Nanobody replacements against Dialister thioredoxin

The starting design was a 116-residue nanobody (VHH), modelled against a patch of loops and helices on thioredoxin from Dialister. All structures and binding effects described here came from computation rather than measurement.

Target sequence: MIQPIKGVEKVNEVISGGNVIIGVSAPWCGYCRRLRPILEKISEEIDVPIYGLNFDEDQAVAEKYEVDTIPTLLFFRDGKPVDSIVGYGNVGYSELMEFVNKNNVK

Starting nanobody: QLQLVESGGGLVQAGGSLRLSCTASGSTEVMGWFRQGPGKEREFVAVIYVGSGDTYYVDSVKGRFTISRDNAKNTLYLQMNSLKSEDTAVYYCAASESAIGIKFYWGKGTRVTVSS

The two are predicted to dock like this:
């Protein structure tokens, strides 16, 4: 299950330890709407927590991590950004699982 | 610089209707309406994707509001029916030159007041 978060302070709390994914999206975003059910399924299959950030409500976080397109998944390890993927076009279940698996290391 | 000019706001009785218009000065890939009510954050209302014609709405306005676009006039519309006091807000026209980018250009807004 993807948990919503808002604000730089909350983001800093959830990414502080271990592997964490932040998904940046918006309710108006067509690609985001198509990707959401895929991400919900993945979130139940992996041991990396996925948090959802609404760009319209939290532009400061998007600016901090240089998000210029949505949907974007940011992968963090121990508070540091390590990788990202933009979830449009041909990005689906297989591509997202590959992204998670290559980054989900210790 | 993309310019957006809204019109059509005003005072209306609950249950009534209003039609908002917005004219864009250049090419757009996505156009939409957002609103900000008293003491609230700006929220998404409706969007239309120019190429596909796809539309999306916030749940609270589904069945009451209709977004549409006149391609020849580069004009966006929002037909608002069955208005409720909670629809009172400043309504902003927004547009992007990219279907996936997060950069929107914004109009100055038009005020809609729904009285009981």
């Amino acid at each position: 299950m993807i948990q919503p978060i808002k604000g730089v302070e909350k983001v800093n709390e959830v990414i502080s330890g271990g592997n964490v994914i932040i998904g940046v999206s918006a309710p108006w975003c067509g690609y985001c709407r198509r990707l959401r059910p895929i991400l919900e399924k993945i979130s139940e299959e992996i041991d990396v927590p996925i948090y959802g950030l609404n760009f319209d409500e939290d532009q400061a976080v998007a600016e901090k991590y240089e998000v210029d397109t949505i949907p974007t998944l940011l992968f963090f390890r121990d508070g540091k950004p390590v990788d990202s993927i933009v979830g449009y076009g041909n990005v689906g279940y297989s591509e997202l699982m590959e992204f998670v698996n290559k980054n989900n290391v210790k | 610089q993309l310019q957006l000019v809204e019109s059509g706001g005003g005072l209306v009785q609950a249950g009534g209707s209003l039609r908002l218009s917005c004219t864009a000065s250049g090419s757009t890939e996505v156009m939409g309406w957002f609103r900000q009510g008293p003491g609230k954050e700006r929220e998404f209302v409706a969007v239309i994707y120019v190429g596909s014609g796809d539309t999306y709405y916030v749940d609270s306005v589904k069945g009451r509001f209709t977004i549409s676009r006149d391609n020849a006039k580069n004009t966006l519309y929002l037909q608002m029916n069955s208005l409720k006091s909670e629809d009172t807000a400043v309504y902003y026209c927004a547009a992007s030159e990219s279907a996936i980018g997060i950069k929107f250009y914004w109009g100055k807004g038009t005020r809609v007041t729904v009285s009981s």

Numbering runs sequentially along each chain and does not follow an antibody scheme. Nanobody residues F34, F44, V47 and F104 gathered around target W28, while nanobody Y49 hydrogen-bonded to the target backbone at W28 and G30. In the nanobody's third binding loop, CDR3, I100 and I102 made backbone-to-backbone hydrogen bonds with target I70 and D68, respectively. Each candidate carried replacements in the nanobody and was compared with the working design, meaning the best design up to that point.

Candidate 1. I100P replaced an isoleucine that lay against target Y31, T69 and Y88 and bonded to the I70 backbone. Predicted binding was stronger, and this became the working design. Proline, which has no backbone NH to donate, touched only target Y88, and the pose shifted so that nanobody I102 now paired with target I70. Nanobody E29 gained a hydrogen bond to target Y31, and nanobody R42 gained one to target Q59 and a salt bridge with E63. These gains may have outweighed the packing lost at target P27, W28 and G30.

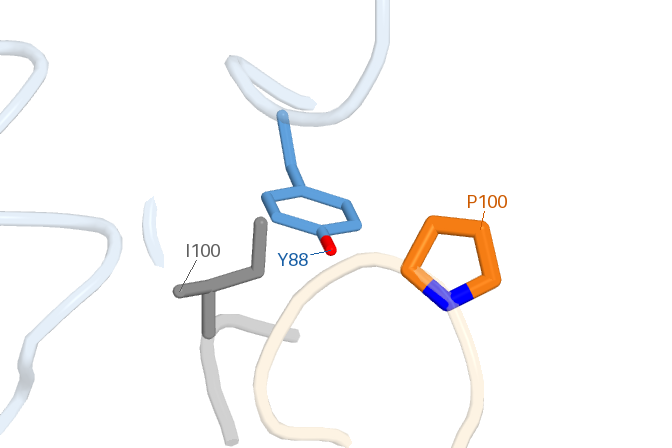
I100P beside target Y88, with the old nanobody laid onto the new pose, the old side chain gray, the new one orange and the target blue. Throughout, dashed lines are the polar contacts of just the one model drawn; the text follows the consensus of the predictions, so the two can differ.

Candidate 2. A99F + G101M + K103Y changed CDR3, where A99 and G101 only grazed the target and K103 touched target T69 and formed a salt bridge with D68. Predicted binding was far weaker. No reliable pose emerged. The added bulk or the loss of the lysine's charge could have been responsible, but their effects could not be separated.

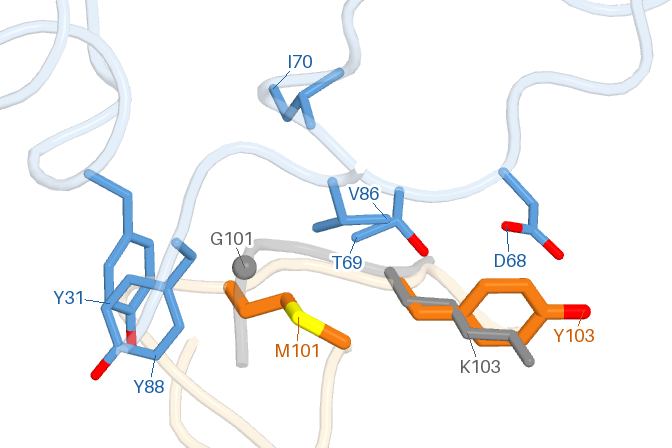
G101M and K103Y laid onto the earlier pose, near target Y31, D68, T69 and Y88.

Candidate 3. I102H altered the CDR3 residue that sat against target W28, Y31 and I70 and paired with the I70 backbone. The candidate was predicted to bind much more weakly. It could not be placed with confidence, which suggested that a polar ring suited this hydrophobic spot poorly.

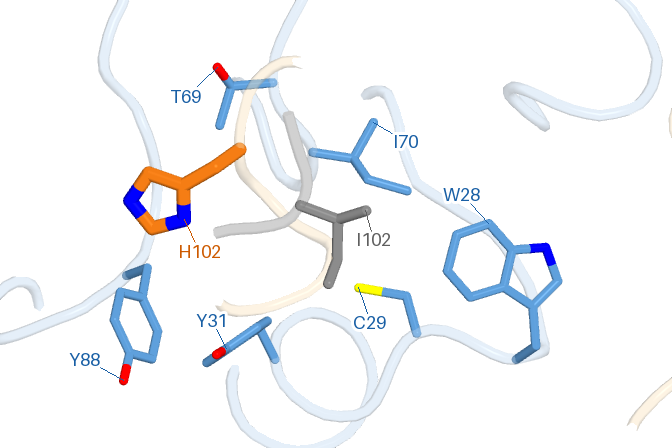
I102H laid onto the earlier pose, among target W28, Y31 and I70.

Candidate 4. E29L, in the first binding loop, removed a glutamate that rested on target Y31 and hydrogen-bonded to it. Predicted binding weakened. Leucine kept no steady contact with the target, and its inability to accept that hydrogen bond was a likely cause.

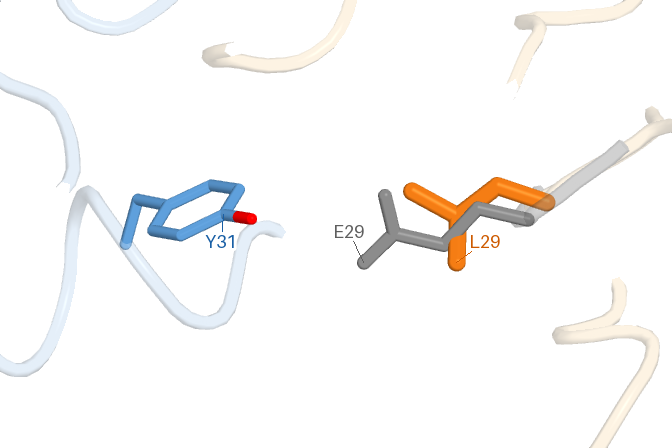
E29L beside target Y31.

Candidate 5. Y56W enlarged an aromatic residue at the end of the second binding loop, where tyrosine touched target W28. The result was stronger predicted binding, and Y56W joined I100P in the working design. Tryptophan kept the contact, and nanobody Y49 now also leaned on target W28. Fuller enclosure of that ring probably supplied the gain.

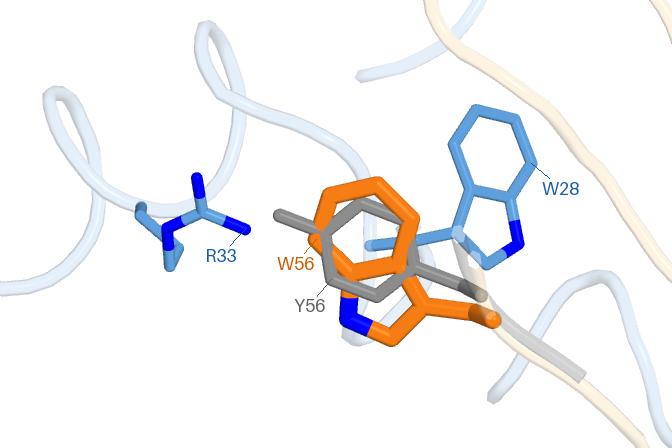
Y56W with target W28 and R33.

Candidate 6. I102M put methionine in place of the isoleucine contacting target W28, Y31 and I70. Computed binding was far weaker. The model found no dependable pose. Methionine is also hydrophobic, so the site seemed to need isoleucine's compact, branched shape as well.

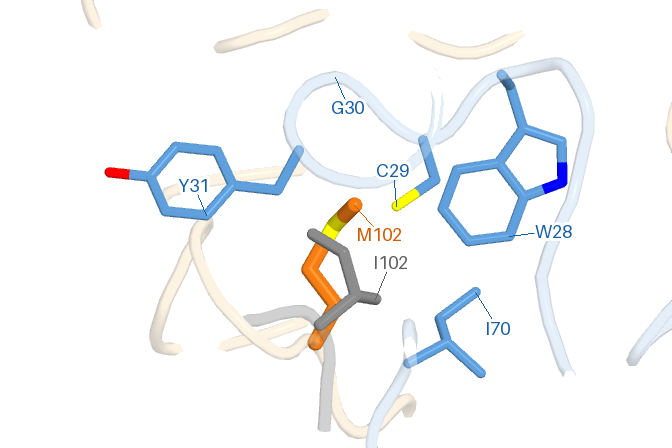
I102M among target W28, Y31 and I70.

Candidate 7. V47G + W56V + P100F shrank two side chains touching target W28 and replaced the proline on target Y88. Together they weakened predicted binding greatly. The pose was left uncertain. Less cover for target W28 and a less constrained CDR3 were both plausible causes, though no single replacement could be blamed.

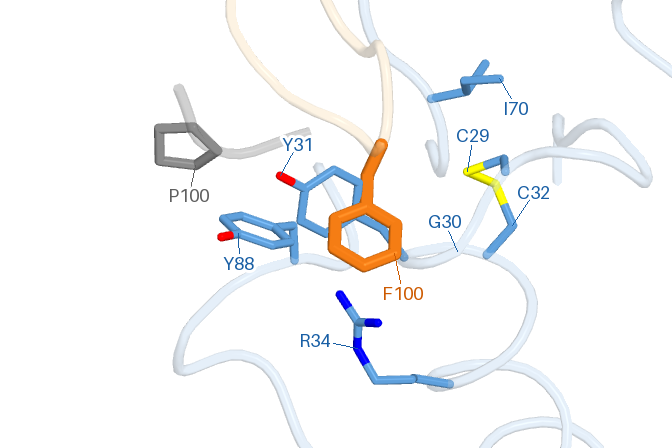
P100F laid onto the earlier pose, near target Y31, I70 and Y88.

Candidate 8. G101W introduced tryptophan where glycine had only brushed target Y31, T69, I70 and Y88. Predicted binding came out much weaker. There was no trustworthy pose to inspect, but the double ring may have been too large for the available space.

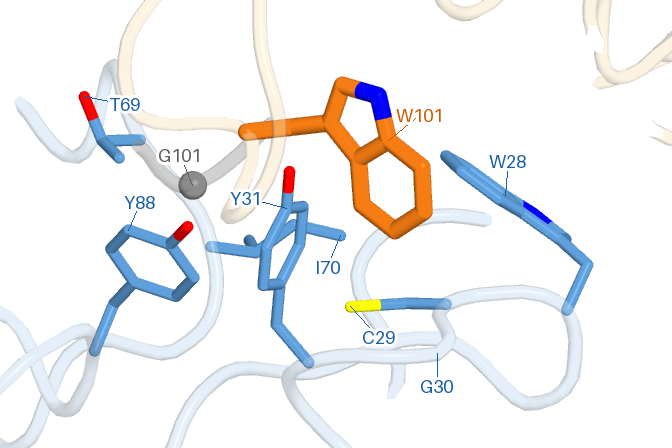
G101W laid onto the earlier pose, with target Y31, T69, I70 and Y88.

Candidate 9. A99G removed the methyl group from a CDR3 residue whose backbone, in the working design, hydrogen-bonded to target Y31. Predicted binding was essentially unchanged, and the working design kept its alanine. Glycine made no steady contact, and nanobody F104 lost touch with target F55. The contacts did not explain why these losses cost so little.

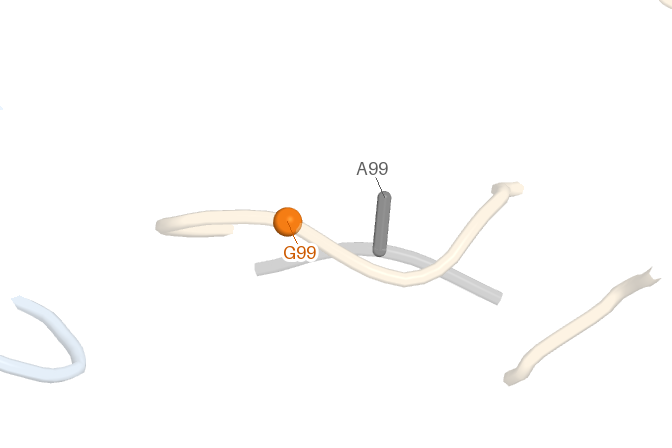
A99G, with no target residue close enough to be drawn.

Candidate 10. I102Y placed an aromatic ring where isoleucine met target W28, Y31 and I70. Far weaker binding was predicted. Yet tyrosine kept those contacts and the backbone bond and also reached target C29, while nanobody F104 gained contact with target I70 and a backbone bond with D68. The contacts did not account for the result, although strain from fitting the larger ring was one possibility.

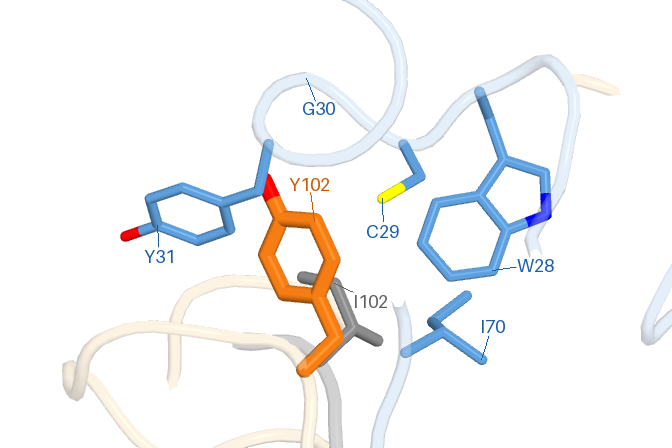
I102Y among target W28, C29, Y31 and I70.

Candidate 11. G101T added a small, branched, polar side chain where glycine skimmed target Y31, T69, I70 and Y88. This made predicted binding weaker. Threonine touched target Y88 and hydrogen-bonded to the G87 backbone, and nanobody P100 reached target Y31. However, that tyrosine lost its hydrogen bond with nanobody E29 and its contact with nanobody I102, which probably cost more than was gained.

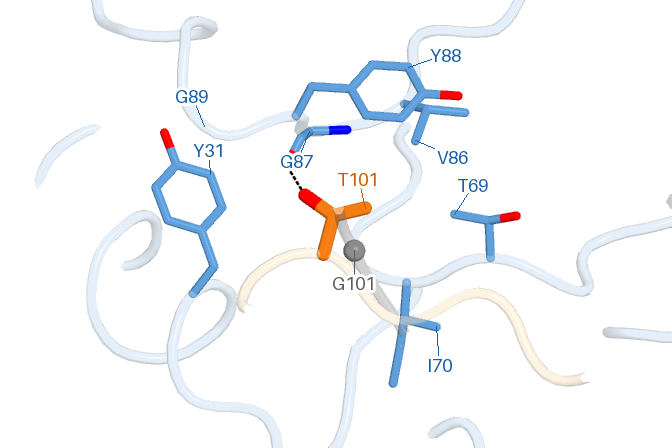
G101T near target Y31, G87 and Y88.

Candidate 12. A99G + G101F + F104L changed CDR3, where the A99 backbone bonded to target Y31, G101 made only glancing contact, and F104 lay on target W28 and F55. Predicted binding was far stronger, and all three replacements entered the working design. G99 kept the backbone bond, F101 settled against target T69, V86 and Y88, and L104 touched target F55 and paired with the D68 backbone. The phenyl ring may have filled a space that tryptophan overfilled and threonine fitted poorly, and the new backbone pairing may have steadied the loop. Neither G101F nor F104L was tried alone, so the credit belonged to the combination.

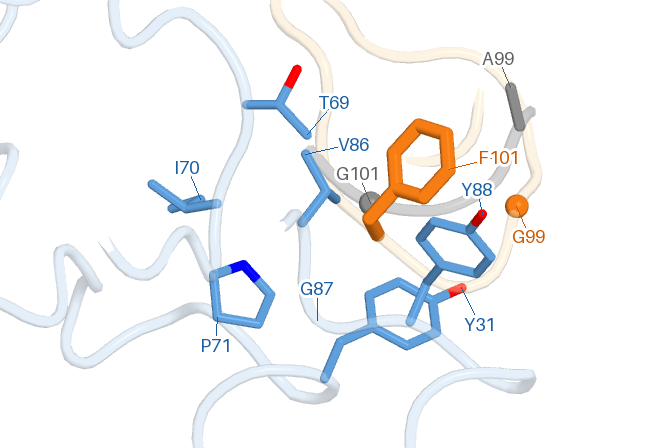
G101F and A99G with target Y31, T69, V86 and Y88.

Candidate 13. K103S shortened the CDR3 lysine, which by then rested on target T69. The replacement left predicted binding much weaker. No pose was convincing. The lost packing may have mattered, as may the loss of positive charge near target D68, the lysine's salt-bridge partner in an earlier working design.

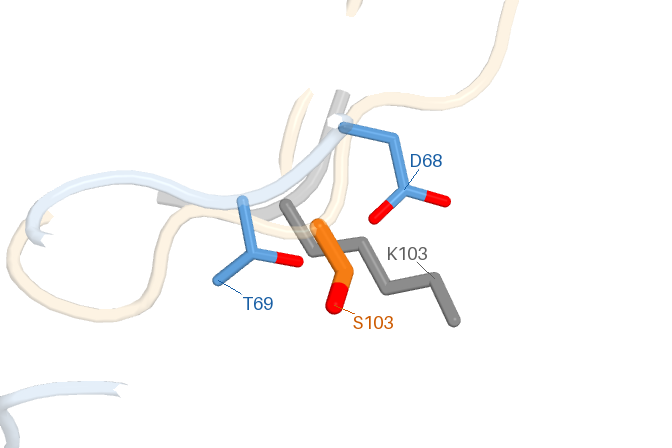
K103S laid onto the earlier pose, beside target D68 and T69.

Candidate 14. S98Y enlarged a CDR3 serine that had no consistent contact with the target. Predicted binding weakened sharply. The nanobody could not be positioned reliably, and direct contacts offered no explanation. A small residue here may have helped the loop keep its shape.

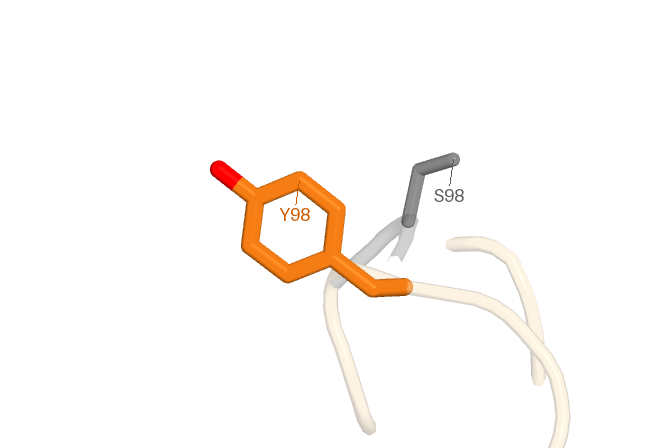
S98Y laid onto the earlier pose, with no target residue near enough to be drawn.

Candidate 15. E29D kept the charge but shortened the side chain that touched and hydrogen-bonded to target Y31. The candidate's predicted binding was far weaker. Aspartate scarcely reached the tyrosine, suggesting that length mattered. Nanobody V30 also lost target W28, and nanobody F34 lost target F55 and Q59. New contacts from nanobody R42, W56 and L104, to target Q59, R33 and W28 respectively, apparently did not compensate.

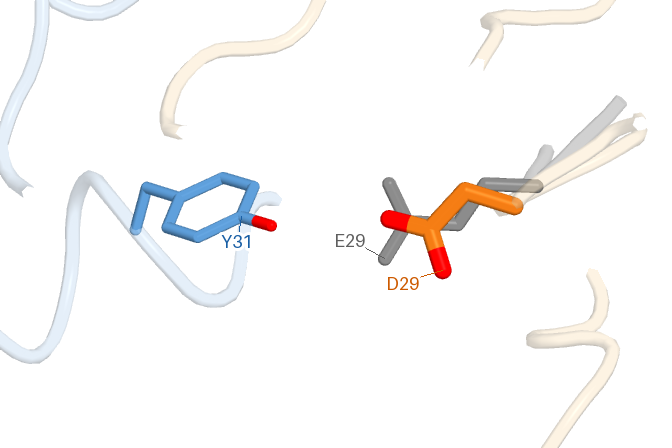
E29D beside target Y31.

Candidate 16. V30G removed a side chain in the first binding loop that pressed on target W28. Binding was predicted to be much weaker. No well-defined pose remained. Glycine probably left a gap beside the tryptophan and may also have loosened the loop.

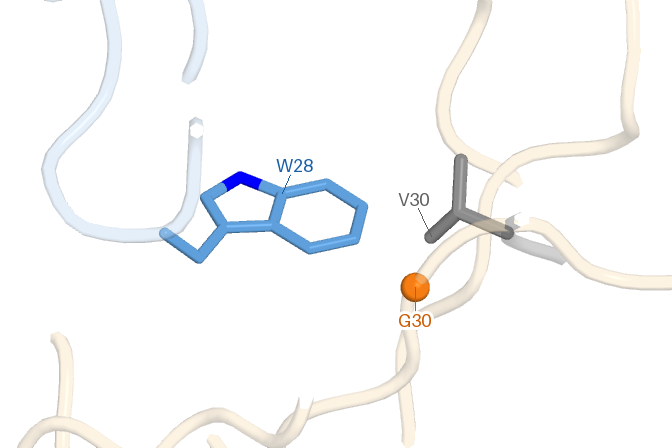
V30G beside target W28.

Candidate 17. E29S + F101H + L104Y replaced the glutamate bonded to target Y31, the phenylalanine on target T69, V86 and Y88, and the leucine that met target F55 and the D68 backbone. The combination gave far weaker predicted binding. Its placement was uncertain. A shorter reach at position 29 and more polar groups at two hydrophobic contacts could each have contributed.

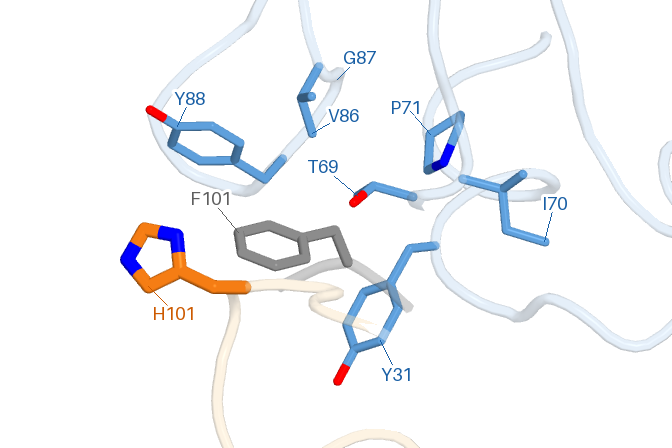
F101H laid onto the earlier pose, near target T69, V86 and Y88.

The best design overall was candidate 12, which carried Y56W + A99G + I100P + G101F + F104L. Its predicted binding was far stronger than that of the starting design, and its interface was modelled with confidence.

Final nanobody: QLQLVESGGGLVQAGGSLRLSCTASGSTEVMGWFRQGPGKEREFVAVIYVGSGDTWYVDSVKGRFTISRDNAKNTLYLQMNSLKSEDTAVYYCAASESGPFIKLYWGKGTRVTVSS

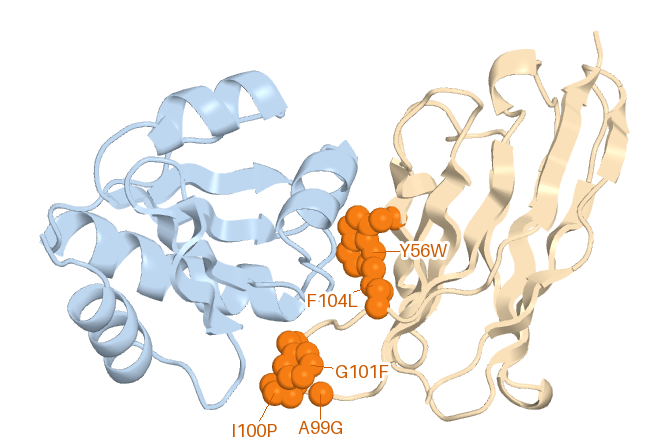
The whole final complex, with the target pale blue, the nanobody pale orange and the side chains that differ from the start as orange spheres.

The predictions favored a binder that enclosed target W28 in hydrophobic and aromatic side chains. Nanobody V30, F44, V47, Y49, W56 and I102 did this, with tryptophan preferred to tyrosine at position 56. Target Y31 was best met by glutamate at nanobody position 29, probably because it offered both reach and a hydrogen-bond acceptor. In the nanobody framework, F34 touched target F55 and Q59, while E41 and R42 made polar contacts with the target helix bearing Q59, A60 and E63, although these three nanobody positions were never varied.

In CDR3, the predictions favored proline at 100 against target Y88 and isoleucine at 102, paired with the backbone of target I70. Lysine at 103 was preferred to serine beside target T69. Phenylalanine at 101, covering target T69, V86 and Y88, and leucine at 104, meeting target F55 and the D68 backbone, were favored as a set with glycine at 99. The replacements to avoid were histidine, methionine or tyrosine at 102, tryptophan or threonine at 101, tyrosine at 98, glycine at 30, and leucine or aspartate at 29. Additional contacts alone did not ensure stronger predicted binding, which appeared to depend more on each side chain's length and shape.